Designing a minibinder against the ferric uptake regulation protein

The target is the ferric uptake regulation protein from Alphaproteobacteria.

Target sequence: MQNIQINNEPRINRICIMGMLRRKDIKLTKQRVALASLLFNLPSGHVTAEELHDETKRNELKISLATVYNTLNHFADNGLIKTLQVDNQKTFFDTNTDHHYHYKYKDKLQDIRISDLEIKYNPKSVPEGKKVASIDIVINLRDE

Starting binder sequence: SKEEELRRLAETLYSLAREAVRGLRRVFKYAPEEERVRKAQEVLNKFVRKASAAIEPYLEDDEAYEVLDKAVKEVFDRLKEVLAEGQQ

Predicted starting complex, target first:
């Protein structure tokens, strides 16, 4: 099935948000539309549940952290966003669902340009009867 | 009354949904294969724009979102059927 998209434009975010949610079979509710609107209007495409919860407070939305976390996971389960488990303690949610890789510095993620990374692996090392579904890479940065 | 406003909203949204479904059927029936996605997207964009305008006064009303969701779901379910039927 070809992917019909309703673009996320600054002046009509709610229109785009409704189409995006329903395209992924996500039922429209007030909280989901509100959270998706905040999420897709953030300047960073990578967010934790805690960061989005802080945005709900700045926008005077009465939405608990647990609800934010559960909603983000529901969005990810339906393919609206991706989850990234970068370490045992933090899950990041990525609004860019195209395949790509990240630098991590403290609690911030930044996309890596495709041209900056070369990946080699031995196809014969793949266990018998399996195939590679994806390769995910996070490059952790620290100060010198 | 609030109940009467929600009933009028429902009538508006369902009318918009039926118009969009008819538009999608015309796209499937008459549009050249290479234009079907583009023309279907035009129908959807118009529907979503009008539906968003209709719900604008009711953004804090959970019942209004139930009506909206049903209307939007019907249009998107039909879109999926039209695109699947055209892939033969």
């Amino acid at each position: 099935m070809q992917n019909i998209q309703i673009n996320n434009e600054p002046r009509i975010n709610r229109i785009c948000i409704m189409g995006m949610l329903r395209r992924k079979d996500i039922k429209l509710t007030k909280q989901r539309v509100a959270l998706a609107s905040l999420l897709f209007n953030l300047p960073s495409g990578h967010v934790t549940a805690e960061e989005l919860h802080d945005e709900t407070k700045r926008n005077e939305l009465k939405i608990s952290l647990a609800t934010v976390y559960n909603t983000l996971n529901h969005f990810a389960d339906n393919g609206l966003i991706k989850t990234l488990q970068v370490d045992n303690q933090k899950t990041f949610f990525d609004t860019n669902t195209d395949h790509h890789y990240h630098y991590k510095y403290k609690d911030k993620l930044q996309d890596i340009r495709i041209s900056d990374l070369e990946i080699k692996y031995n196809p014969k090392s793949v266990p018998e009867g399996k195939k590679v579904a994806s390769i995910d890479i996070v490059i952790n940065l620290r100060d010198e | 009354s609030k109940e009467e406003e929600l009933r009028r909203l429902a009538e508006t949204l369902y009318s918009l949904a039926r118009e969009a479904v008819r538009g999608l059927r015309r796209v499937f029936k008459y549009a050249p294969e290479e234009e079907r996605v583009r023309k279907a997207q035009e129908v959807l964009n118009k529907f979503v724009r009008k539906a968003s305008a209709a719900i604008e006064p009711y953004l804090e009303d959970d019942e209004a979102y139930e009506v909206l969701d049903k209307a939007v779901k019907e249009v998107f379910d039909r879109l999926k059927e039209v695109l699947a039927e055209g892939q033969q």

All structures and binding outcomes here are computed predictions, and none has been tested by experiment.

Round 1. The starting binder is the baseline, and the replacement is Q87D. Q87, in the binder's helix 3, only grazes target Q2. Carrying Q87D, the binder is predicted to attach about as firmly as before. The aspartate finds no lasting partner, and binder S52 stops packing against target I15. The glutamine probably contributes little, and the baseline stands.

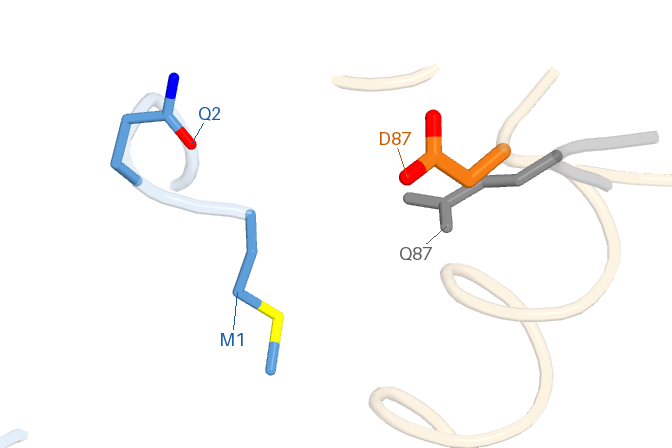
Q87D near target M1 and Q2, with the old side chain gray, the new one orange and target residues blue. In every panel, a dashed line is a polar contact in that particular model; the discussion ignores those that don't recur across predictions.

Round 2. L44F enlarges a hydrophobic residue of helix 2 that brushes target I4. What L44F does to predicted binding is leave it roughly as is. The phenylalanine brushes target R23 instead, so its extra bulk seems to find nothing to fill. L44 stays.

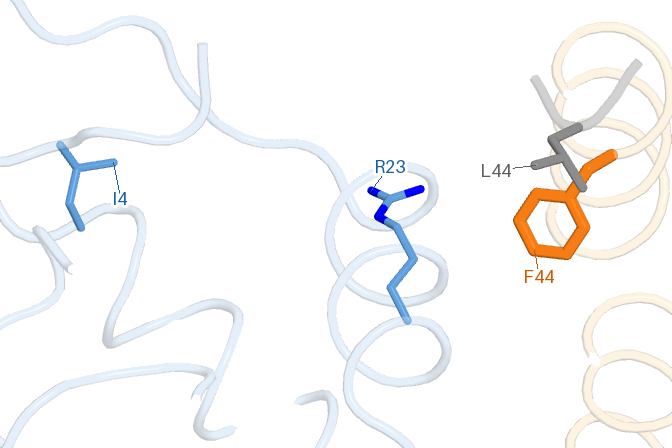
L44F with target I4 and R23.

Round 3. D62F replaces an acidic residue of helix 3 that lightly touches target K30. With this replacement, predicted binding suffers. The ring packs against K30 and binder F76 gains contact with target G19, but the salt bridge from binder E56 to target R14 disappears. That loss, along with the removal of a negative charge beside a lysine, may outweigh the added packing. D62 stays.

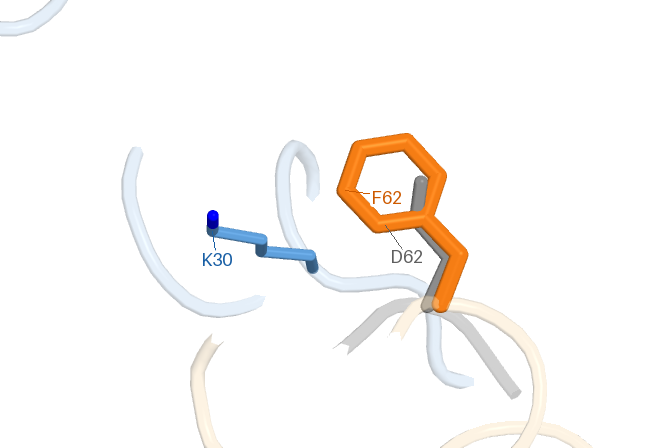
D62F with target K30.

Round 4. V37K puts a charged side chain in helix 2, where the valine packs against target Q2 and I4. In the predictions, V37K appears to improve binding. The lysine makes no steady contact with the target, so the contacts do not explain the gain. The V37K design becomes the baseline.

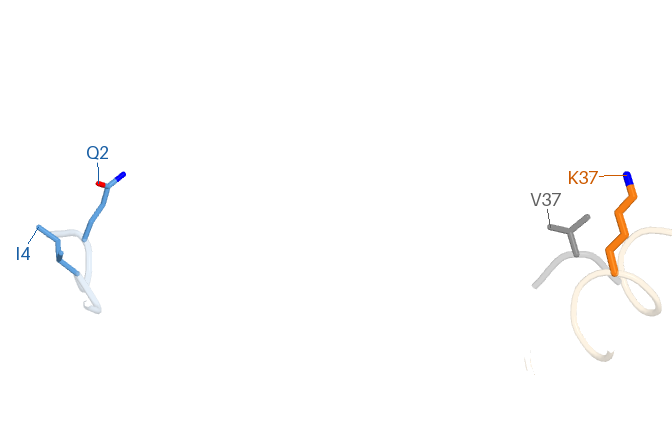
V37K with target Q2 and I4.

Round 5. Y65M replaces a tyrosine of helix 3 that lies against target T29, K30 and V33. The Y65M variant is predicted to bind far worse. The binder adopts a different pose, with the methionine against target R22 and L28. A flexible chain probably cannot stand in for the broad, rigid ring that holds this patch. Y65 stays.

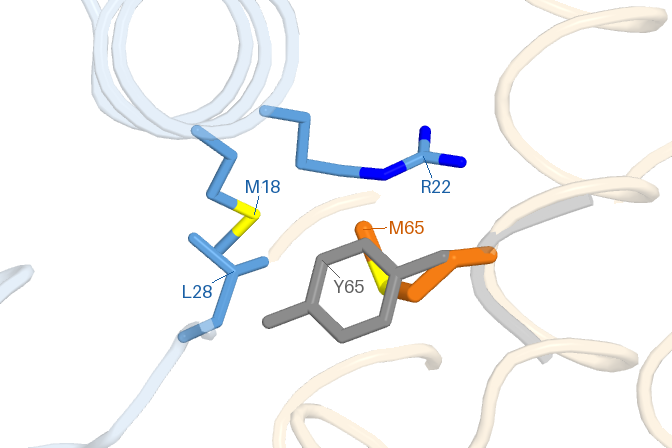
Y65M with target M18, R22 and L28, the old binder laid onto the new pose.

Round 6. Y65L puts a branched hydrophobic side chain in place of the same tyrosine, the partner of target T29, K30 and V33. Carrying Y65L, the binder is expected to attach much less firmly. No reliable binding arrangement emerges, so new contacts cannot be assigned. Hydrophobicity alone seems insufficient here, and the tyrosine is kept.

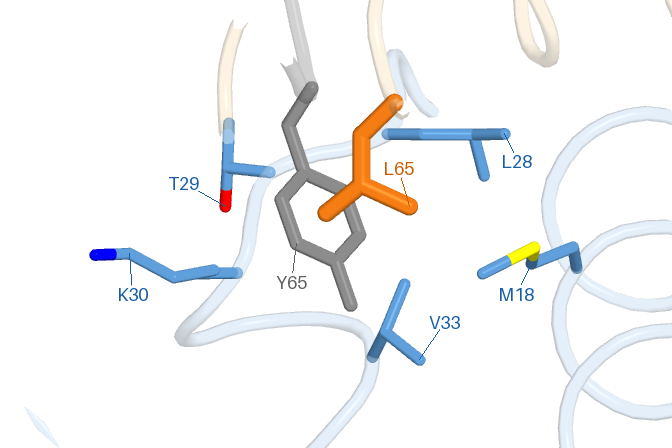
Y65L with target M18, L28, T29, K30 and V33.

Round 7. F76M changes a helix 3 residue that packs against target R22 and R23. What F76M does to modelled binding is weaken it. The methionine keeps R22 but not R23, and binder K80 loses its salt bridge to target D25. A flat aromatic face likely suits the long arginine side chains better than a thin chain does. F76 stays.

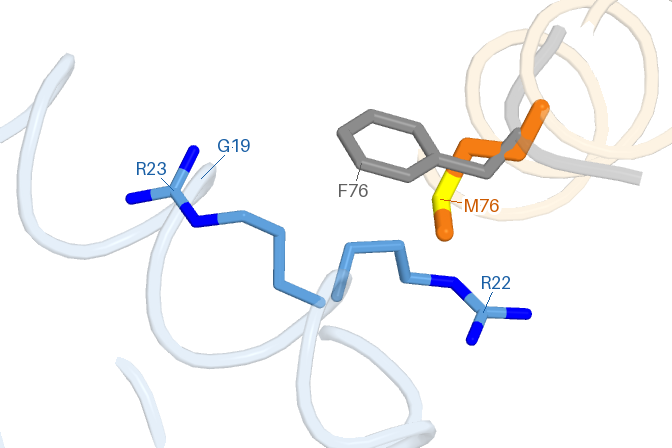
F76M with target G19, R22 and R23.

Round 8. F76S exchanges that ring, which rests on target R22 and R23, for a small polar group. Here predicted binding suffers. The serine hardly reaches R22, binder K73 sits close to that like-charged arginine, and binder S52 loses a hydrogen bond to target R14. The loss of packing surface is a plausible cause, and the baseline is unchanged.

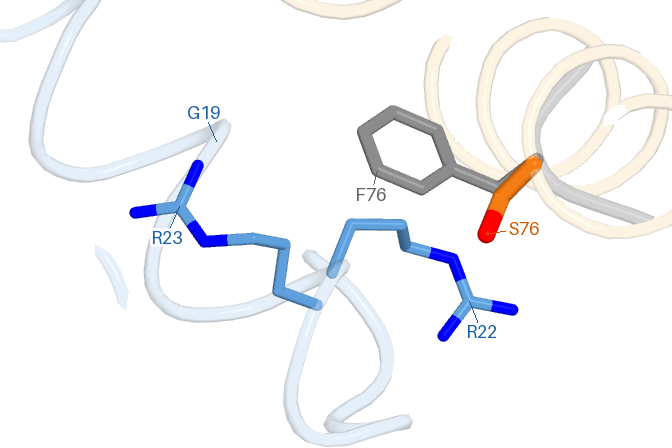
F76S with target G19, R22 and R23.

Round 9. F76L tries leucine at the same site against target R22 and R23. In the model, F76L appears to impair binding severely. The leucine packs only on R22. Binder D69 gains packing on R22, but binder S52 loses its hydrogen bond to target R14, and binder V72 leaves target L28. Since leucine fares worse than even serine, shape probably matters more than size or hydrophobicity alone. F76 stays.

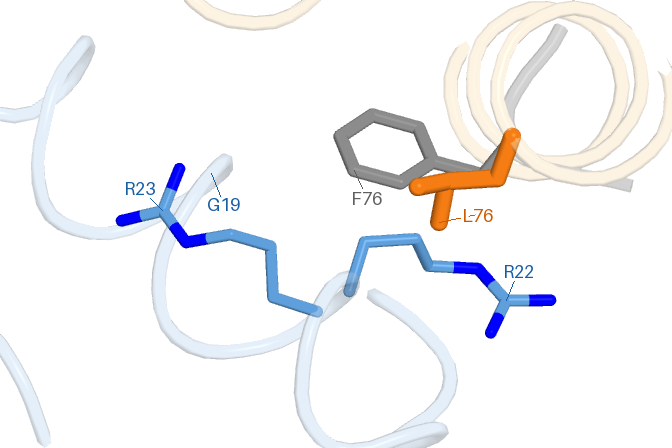
F76L with target G19, R22 and R23.

Round 10. V48T adds polarity to a helix 2 position that packs against target I15 and M18. The V48T variant is predicted to bind about the same. Threonine keeps I15 and lets go of M18, while binder F76 picks up target G19. Its valine-like shape probably preserves enough of the fit. With no clear gain, V48 stays.

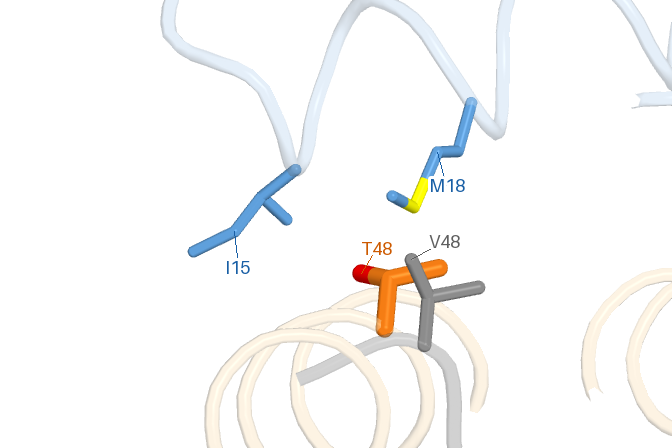
V48T with target I15 and M18.

Round 11. S52I replaces a small residue of helix 2 that packs on target I15 and hydrogen-bonds to target R14. Carrying S52I, the binder is predicted to attach less firmly. The isoleucine packs on target M18 instead, and binder N45 reaches I15. However, binder E56 and L59 both lose R14, binder L68 loses target L28, and binder K73 nears the like charge of target R22. A bulky side chain without a hydroxyl seems to unsettle the contacts around R14. S52 stays.

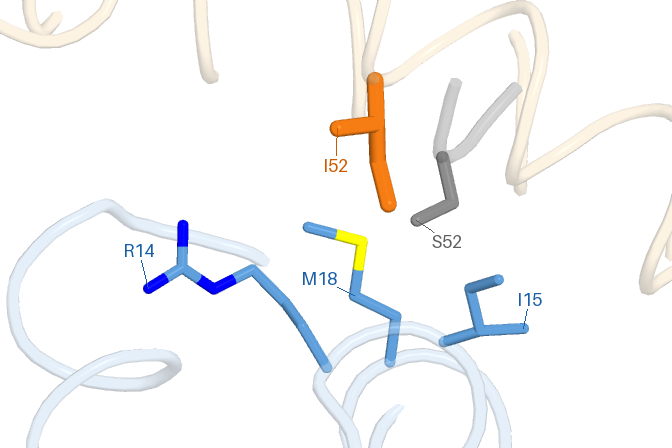
S52I with target R14, I15 and M18.

Round 12. R49K exchanges basic residues in helix 2, where the arginine packs against target I15. What R49K does to computed binding is leave it essentially as is. Lysine also packs on I15, and binder F76 gains target G19. The aliphatic stretch common to both side chains probably supplies the contact. R49 stays.

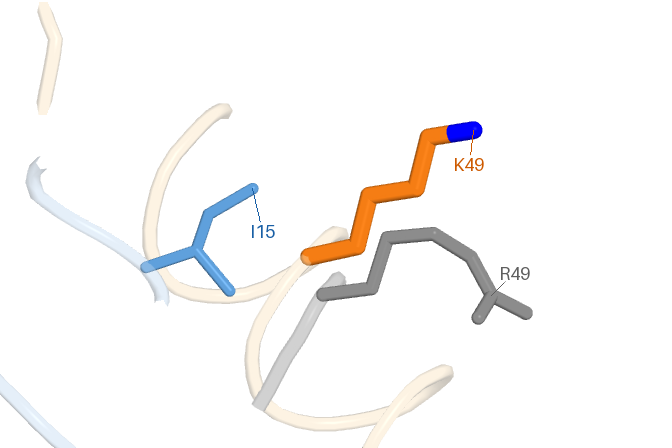
R49K with target I15.

Round 13. L59A shortens a helix 2 residue that packs against target R14. With L59A, predicted binding suffers. The alanine leaves R14 and only skims target K30, and binder S52 loses target I15. Binder D62 gains a salt bridge to K30 and binder F76 reaches target G19, but these apparently cannot make up for the lost packing. L59 stays.

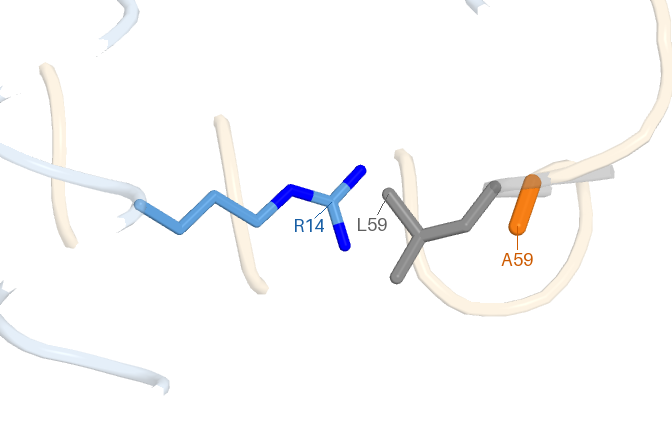
L59A with target R14.

Round 14. D69S replaces a helix 3 aspartate that forms a salt bridge with target R22, packs on target K27 and L28, and hydrogen-bonds to the L28 backbone. D69S appears to have little effect on predicted binding. The serine has no lasting contact, and the binder sits in a different pose. The new arrangement may compensate, so the result does not show that D69 is idle in the baseline pose. D69 stays.

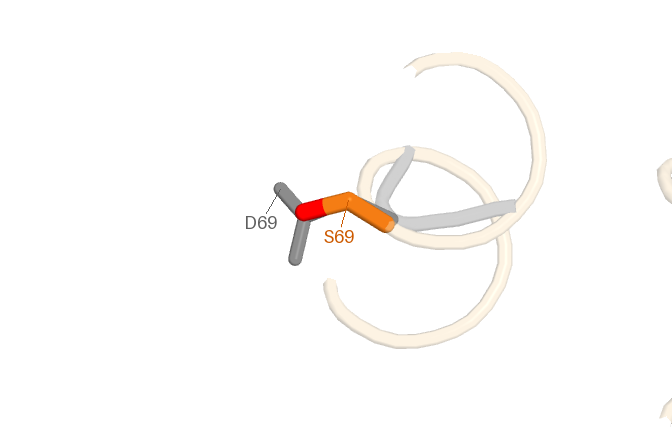
D69S, the old binder laid onto the new pose, with no target residue near enough to draw.

Round 15. Y65N puts a small polar amide in place of the tyrosine that covers target T29, K30 and V33. The Y65N variant is predicted to bind far worse. The pose changes, and the asparagine packs on target R22. Neither polar nor aliphatic substitutes have held the original patch, which suggests that the large ring anchors the binder. Y65 stays.

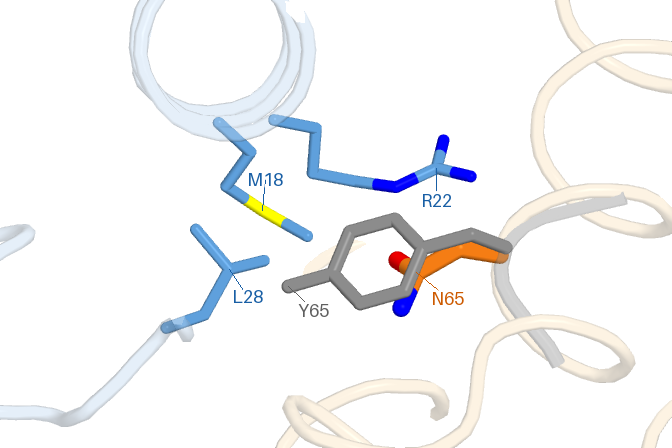
Y65N with target M18, R22 and L28, the old binder laid onto the new pose.

Round 16. K80E reverses the charge of a helix 3 residue that forms a salt bridge with target D25. Carrying K80E, the binder is predicted to attach more firmly. The pose shifts, and the glutamate only grazes target I6 and R23. Binder Q41 gains a hydrogen bond to the backbone of target Q5 and packs on target N8, while binder V48 gains target I6. Binder S52 loses target R14 and I15, and binder E56 loses its salt bridge to R14. The benefit probably comes from the resettled interface, perhaps helped by the negative charge near a basic surface. K80E joins the baseline.

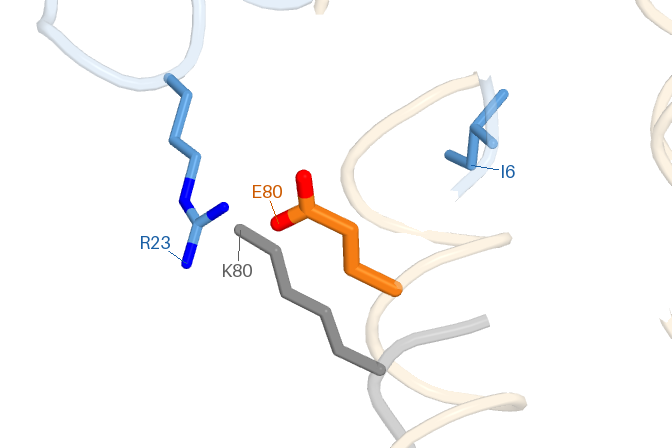
K80E with target I6 and R23, the old binder laid onto the new pose.

The best design is V37K+K80E. It is predicted to bind far better than the starting binder, and its interface is modelled with confidence.

Final binder sequence: SKEEELRRLAETLYSLAREAVRGLRRVFKYAPEEERKRKAQEVLNKFVRKASAAIEPYLEDDEAYEVLDKAVKEVFDRLEEVLAEGQQ

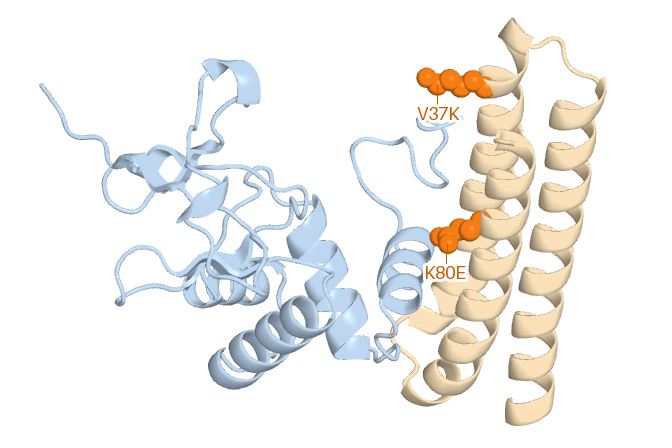
The final complex, with the target pale blue, the binder pale orange and the side chains that differ from the start as orange spheres.

The predictions favor aromatic rings at binder positions 65 and 76, although no other aromatic residue is tried at either. In the final design, Y65 covers target M18, L28, T29, K30 and V33, while F76 now rests on target I6, I15 and G19. Nonpolar side chains complete the packing: binder L44, V48 and L79 meet target I6, binder A51 and I55 meet target I15, and binder V72 meets target M18, R22 and L28. Position 59 favors leucine over alanine against target R14.

The target's basic residues pair with acidic ones on the binder: D62 with K30, E66 with K27, and D69 with R22, though serine at 69 does about as well in another pose. Binder Q41 adds a hydrogen bond to the target backbone. Lysine at 37 and glutamate at 80 are favored even though neither makes a firm contact.

The tested replacements at binder positions 44, 48, 49 and 87 make little predicted difference. What the predictions disfavor is removing the ring at 65 or 76, trimming L59, or putting a bulky hydrophobic side chain in place of S52 or D62.